# Tuning a minibinder against an Arm DNA-binding domain

The target is an Arm DNA-binding domain-containing protein from Pseudomonadota, or possibly one domain of it.

Target sequence: MLTDLQVRKLGPAEKPYKASDSAGLYLQVTPSGSKLWRMKYRFGGKEKLLSFGAYPEVSLSDARRVRDDTTQAETHPNRETRYIYGRRARG

Starting minibinder: SAEEEARAPGGPAGLMARLARMLEDLIERLRGHPRAVRRLERALREVLRLIRRYRRVEAERDPDLALLERLQTRVFRILLEGRKVADEARRQ

Predicted starting complex, target first:
């Protein structure tokens, strides 16, 4: 698992590389020095990839919140709540 | 429609739609916080618009992967900010 200190200290290398946290959350470090949050998740047996922002605008704790919300959403399928655009216009 | 987006296969768009539903649930818990509700409803409308755009781009014969990534990033940023707005409102 990553620490705040580790995330701060990660520096660029010749090629992009990944620093893993847990449960599919990782930080991709680009050669230009950008630190991009990504999340692997599974749906219907297929692995999918999410991108949801950059450190430090998205902190480690924020990234873990996205991971937890994603995990919750992933495991609560079959919701008939199909909000459409606008205020609670349910079709 | 959100119904169609929620029914889509488990790609990122389907997941983002479920997360948008979770944001709607937070909005319903914010009785007494009309400013926060207004902000979150605007955020929700933008998220649903971005998800619809994401599905269109994803369905193209040769999807623009960089655009898909930017759309995902924007959706998650809005959802994260929405969570922070909701948490802040509840502390007041």
């Amino acid at each position: 698992m990553l620490t705040d200190l580790q995330v701060r200290k990660l520096g660029p290398a010749e090629k992009p590389y990944k620093a893993s946290d847990s449960a599919g959350l990782y930080l991709q470090v680009t050669p230009s020095g950008s630190k991009l949050w990504r999340m692997k998740y599974r749906f219907g047996g297929k692995e999918k990839l999410l991108s949801f922002g950059a450190y430090p605008e998205v902190s480690l704790s924020d990234a873990r919140r996205v991971r937890d919300d994603t995990t919750q959403a992933e495991t609560h399928p079959n919701r008939e709540t199909r909000y459409i655009y606008g205020r609670r216009a349910r079709g | 429609s959100a119904e169609e987006e929620a029914r889509a296969p488990g790609g990122p768009a389907g997941l983002m739609a479920r997360l948008a539903r979770m944001l709607e649930d937070l909005i319903e818990r914010l009785r007494g916080h009309p400013r926060a509700v207004r902000r979150l409803e605007r955020a929700l409308r933008e998220v649903l618009r971005l998800i619809r755009r994401y599905r269109r781009v994803e369905a193209e014969r040769d999807p623009d992967l960089a655009l898909l990534e930017r759309l995902q990033t924007r959706v998650f940023r809005i959802l994260l900010e929405g969570r922070k707005v909701a948490d802040e409102a509840r502390r007041q």

Every structure here is a computed model, and every effect on binding comes from calculation rather than experiment.

## 1. What does R18Y/R52F do to the starting design?

This variant scores far below the start, which remains the incumbent, or best design so far. The binder's R18, in helix 2, rests against target A73, and its R52, in helix 3, against target Y85. With aromatic rings replacing both flexible, charged side chains, the binder cannot be placed reliably, and neither edit can be blamed alone.

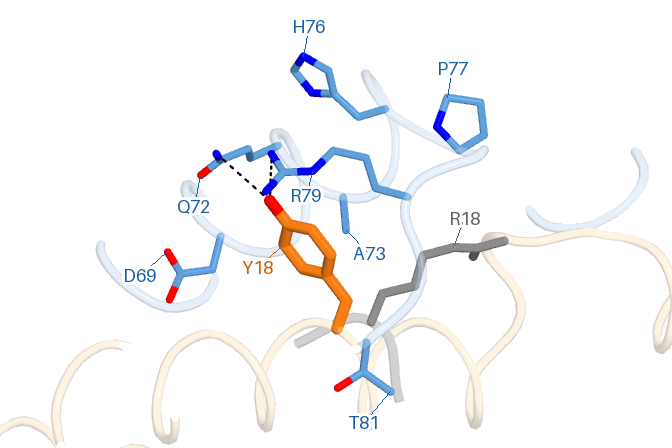
R18Y near target Q72, A73 and H76, with the old side chain gray, the new one orange and target residues blue. These views use one predicted model apiece and draw its polar contacts as dashes; a bond that most other predictions lack is treated as absent in the text.

## 2. How does R52L fare?

R52L is predicted to weaken binding and is dropped. Leucine loses arginine's contact with target Y85, plausibly because it is too short to reach the ring. Other contacts change too: binder R18 leaves target A73 for E80, and binder R21 approaches the similarly charged target R82.

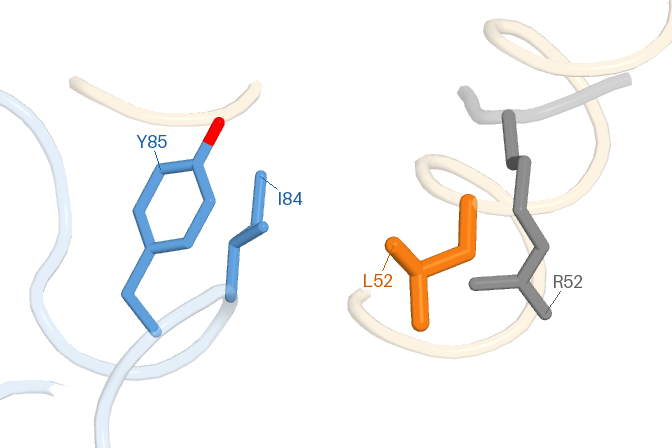
R52L beside target I84 and Y85.

## 3. What comes of R18P/L80P?

The modelled interaction gets much weaker, so the incumbent stays. Binder R18 meets target A73, while L80 in helix 4 lies against target V58 and D62. The variant has no dependable bound structure. Proline lacks the backbone NH that a helix needs, so either edit could distort the binder.

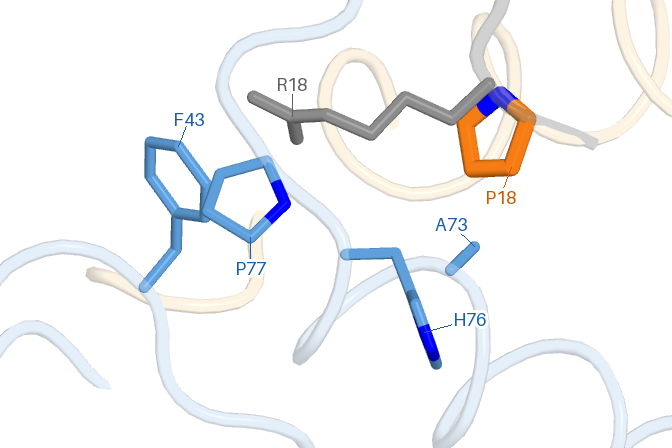
R18P laid onto the earlier design's pose, with target F43, A73, H76 and P77.

## 4. What is the effect of L19D?

L19D is predicted to destabilize the complex severely and is discarded. This helix 2 leucine sits against target D69 and A73. The variant's placement is uncertain, but aspartate would remove a nonpolar surface and put a negative charge beside D69, a likely source of repulsion.

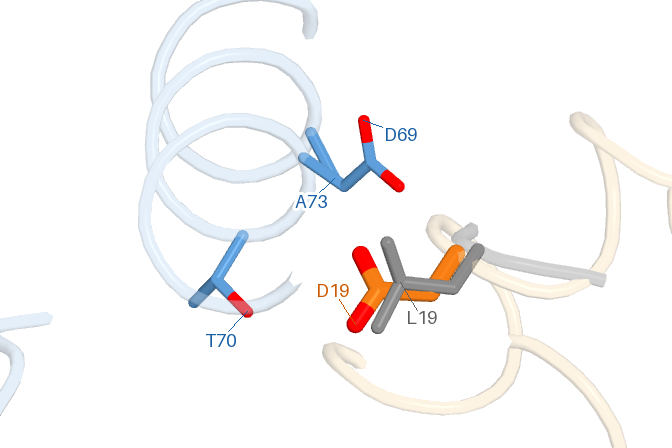
L19D superposed on the earlier design's pose, with target D69, T70 and A73.

## 5. Does A2E make a difference?

A2E scores about level with the incumbent and is not kept. Neither alanine nor glutamate at this helix 1 position holds a contact with the target, which probably explains why the added charge matters so little.

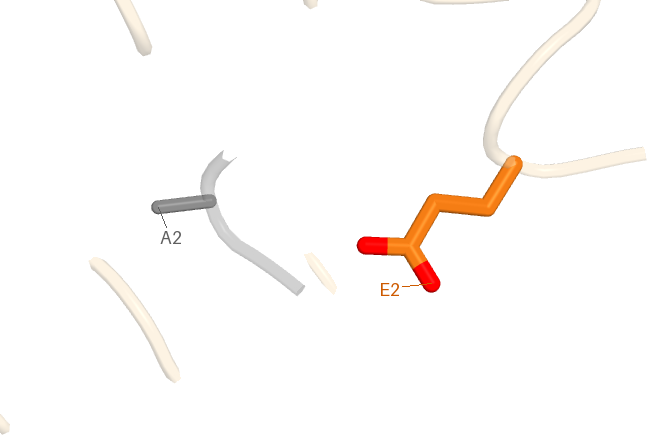
A2E, with the old binder laid onto the new pose and no target residue near enough to draw.

## 6. Where does G11S land?

G11S scores above the start and becomes the incumbent. The loop glycine only grazes target Y41, and serine brushes both Y41 and F43. The binder also shifts: its L15 trades target L50 and T70 for E74, its L19 reaches T70, and its R21 hydrogen-bonds to the backbone of target E80. Serine's own contacts seem too light to explain the gain, which may come from a less flexible loop.

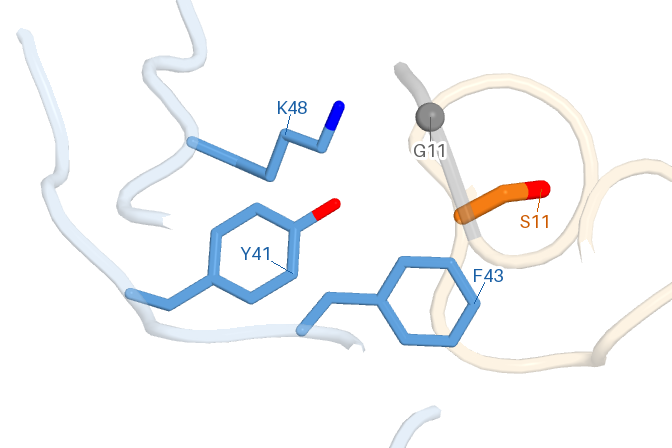
G11S with target Y41, F43 and K48.

## 7. What happens with A8M/E41F?

The pair is predicted to impair binding greatly and is set aside. The binder's loop residue A8 nestles against target F43, whereas E41 in helix 3 has no lasting partner on the target. Methionine may crowd F43, but with two edits and no trustworthy model of the complex, the cause stays open.

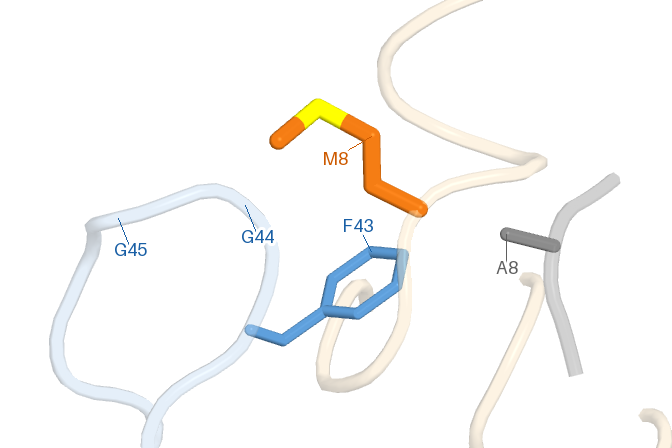
A8M laid onto the earlier design's pose, with target F43, G44 and G45.

## 8. How does L15N compare?

L15N scores far below the incumbent. Near the start of helix 2, the leucine touches target Y41, A73 and E74. With asparagine, no reliable binding arrangement emerges. A small polar amide is probably a poor substitute for a hydrocarbon side chain against the Y41 ring.

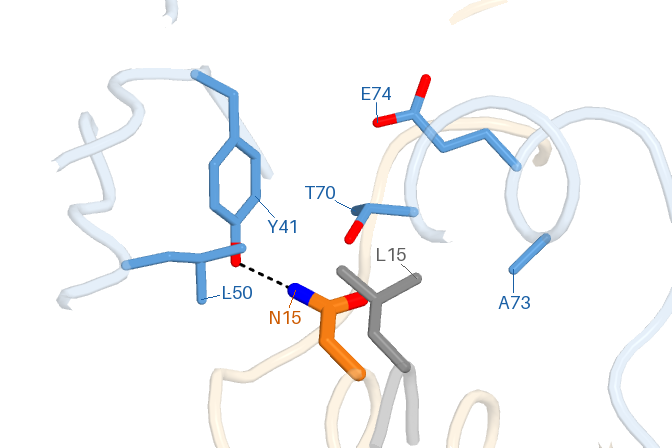
L15N among target Y41, L50, T70, A73 and E74.

## 9. What does R18W change?

The modelled interaction gets weaker, and arginine stays. In the incumbent, R18 lies against target A73 and hydrogen-bonds to its backbone. Tryptophan spreads across target Q72, A73 and R79 and bonds to the H76 backbone. However, the binder moves, its P12 losing target L50 and its L15 exchanging A73 and E74 for L50. Accommodating the ring may cost more than the new contacts return.

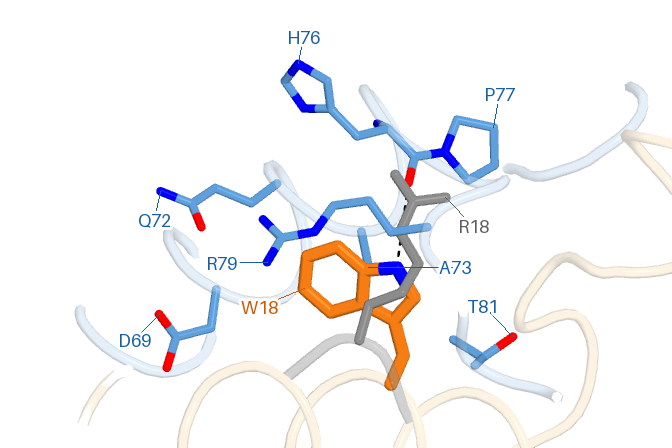
R18W with target Q72, A73, H76 and R79.

## 10. What about A8W?

A8W is predicted to weaken binding sharply and is dropped. Alanine fits against target F43, while the tryptophan variant cannot be positioned with confidence. This single edit suggests that the loop has little room for bulk here, which would also fit the A8M/E41F result.

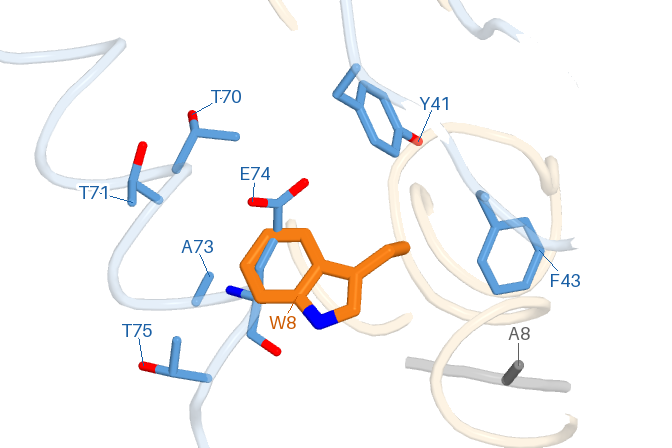
A8W superposed on the earlier design's pose, with target residues including Y41, F43 and E74.

## 11. How does T73I turn out?

T73I is predicted to strengthen binding and joins G11S in the incumbent. In helix 4, threonine only skims the target strand at S51, F52 and G53, whereas isoleucine settles against S51 and G53. Both side chains branch near the backbone, but isoleucine is larger and nonpolar, so it likely fills the gap to the strand better.

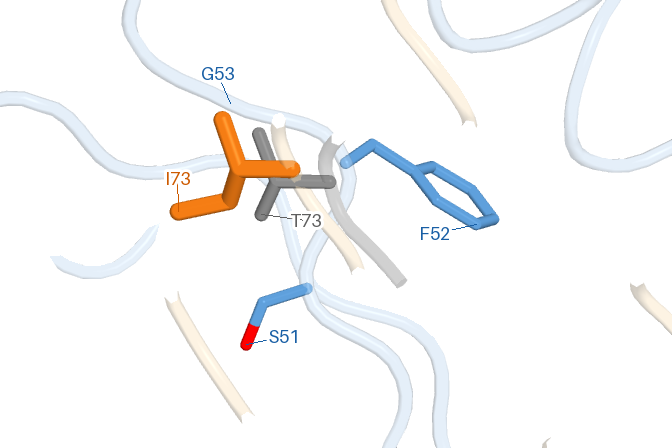
T73I against target S51, F52 and G53.

## 12. What follows from P9A/S11G?

This variant scores below the incumbent, so P9 and S11 remain. Alanine brushes target F43 where proline has no regular contact, and glycine keeps only a light touch on target Y41. The binder shifts, and its A8 loses F43. Both edits should loosen the loop, which agrees with the G11S result, though their shares cannot be separated.

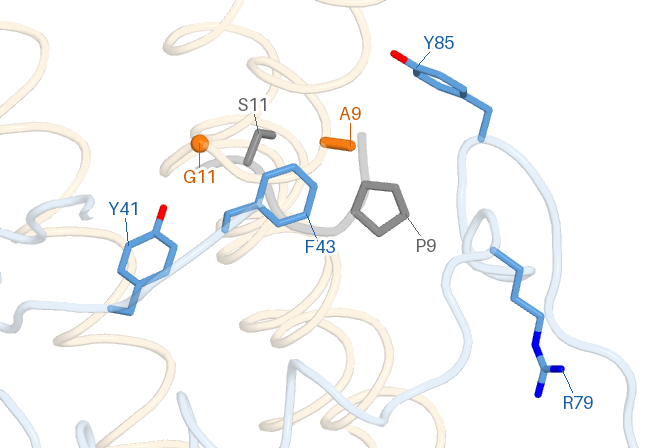
P9A/S11G with target Y41, F43, R79 and Y85.

## 13. What does M22I/L79Y do?

The pair is predicted to stabilize the complex, and both edits are carried forward. In helix 2, isoleucine keeps methionine's contact with target D69. In helix 4, L79 has no consistent target partner, but tyrosine reaches D69 and hydrogen-bonds to it, as suits a hydroxyl facing a carboxylate.

The binder also resettles, bringing its L15 and R18 against target T70. The new hydrogen bond is an appealing explanation, but no variant isolates either edit.

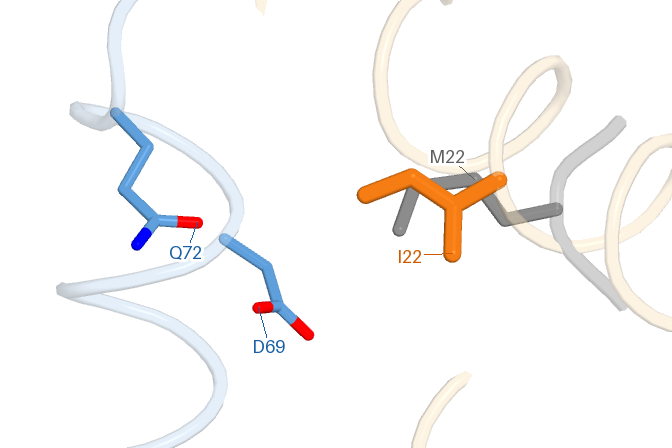
M22I beside target D69 and Q72.

## 14. How does R18K/R45K fare?

Predicted binding is essentially unchanged, and the incumbent keeps both arginines. K18 preserves the contacts with target T70 and E74 and the hydrogen bond to the Q72 backbone, adding one to the T70 backbone. In helix 3, R45 hydrogen-bonds to target Y83, while K45 leans on Y85 instead. Lysine, also long and positive, appears to be an adequate stand-in.

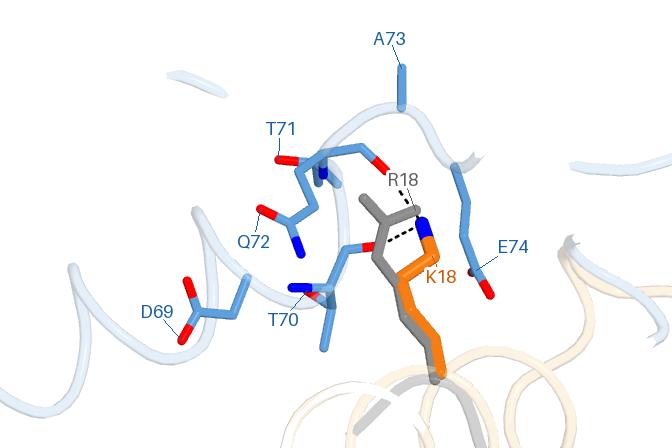
R18K with the target stretch from D69 to E74.

## 15. What is the effect of L19Y?

The modelled interaction becomes far weaker, so leucine stays. L19 now fits against target D69 and T70, and tyrosine exchanges that packing for a hydrogen bond to T70. Taken with L19D, this suggests that the site needs a medium-sized nonpolar side chain, whose fit a hydrogen bond does not replace.

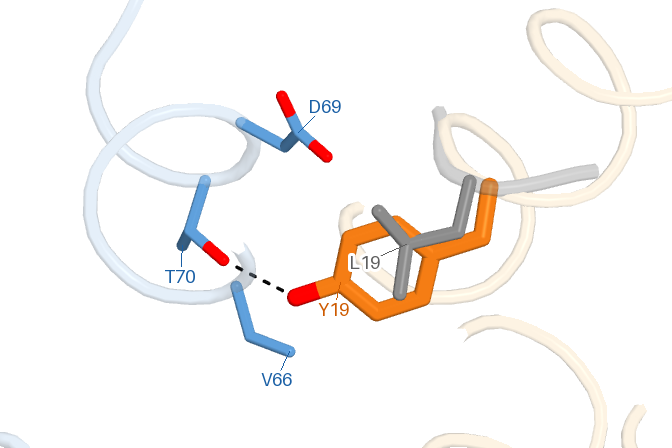
L19Y near target V66, D69 and T70.

## 16. Does K84R make a difference?

K84R scores about the same as the incumbent and is not adopted. The helix 4 lysine forms a salt bridge with target D62, while arginine finds no persistent partner. That bridge may contribute little, or its loss may be offset as binder R21 moves away from the positive target R79.

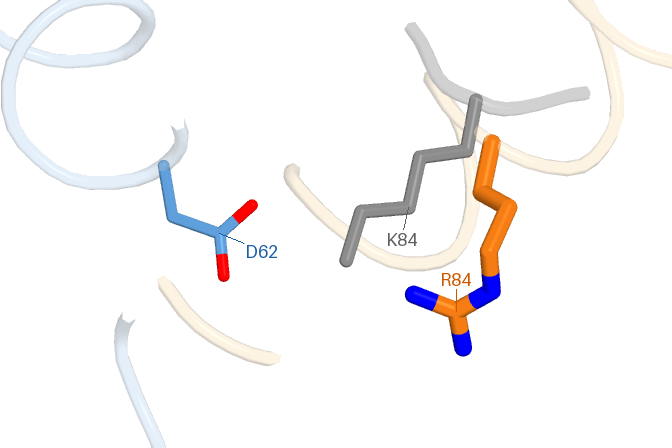
K84R with target D62.

## 17. What comes of E41D?

The modelled interaction holds steady, and the incumbent is retained. Binder E41 in helix 3 now forms a salt bridge with target R90, and the shorter aspartate pairs with R88 instead. The target's arginine-rich end seems able to offer either acid a partner.

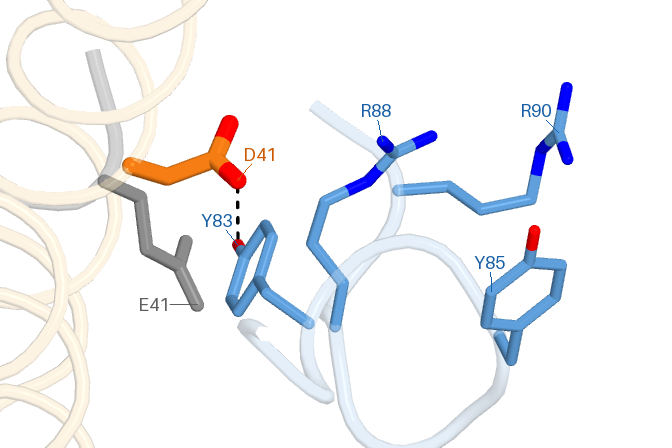
E41D with target Y83, Y85, R88 and R90.

## What this target wants from a binder

The best design is the variant from trial 13, which carries G11S/M22I/T73I/L79Y. It scores far above the start, and its interface is predicted with confidence.

Final sequence: SAEEEARAPGSPAGLMARLARILEDLIERLRGHPRAVRRLERALREVLRLIRRYRRVEAERDPDLALLERLQIRVFRIYLEGRKVADEARRQ

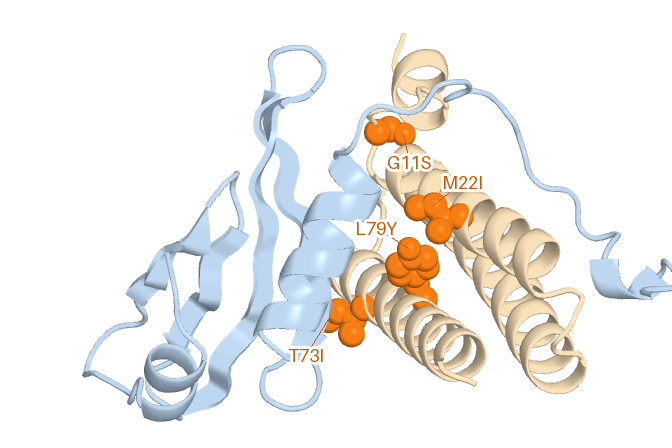
The final complex, with the target pale blue, the binder pale orange and side chains that differ from the start as orange spheres.

On the binder's helix 2, the predictions favor leucine at 15 and 19, which together cover target Y41, D69 and T70. At 18 they favor a long, positive side chain that can hydrogen-bond to the target backbone.

On helix 4, they favor nonpolar I73 against the target strand, and Y79, in combination with I22, against target D69. Binder E69, Q72, F76 and L80 also line the modelled interface, though none is tested alone. In the loop before helix 2, the preference is for a small residue at 8, beside target F43, and serine over glycine at 11.

Swaps that preserve charge at binder positions 41, 45 and 84 appear tolerated. The predictions disfavor bulk at 8, a small polar residue at 15, tryptophan at 18, an acid or aromatic ring at 19, leucine in place of R52, and prolines within the contacting helices.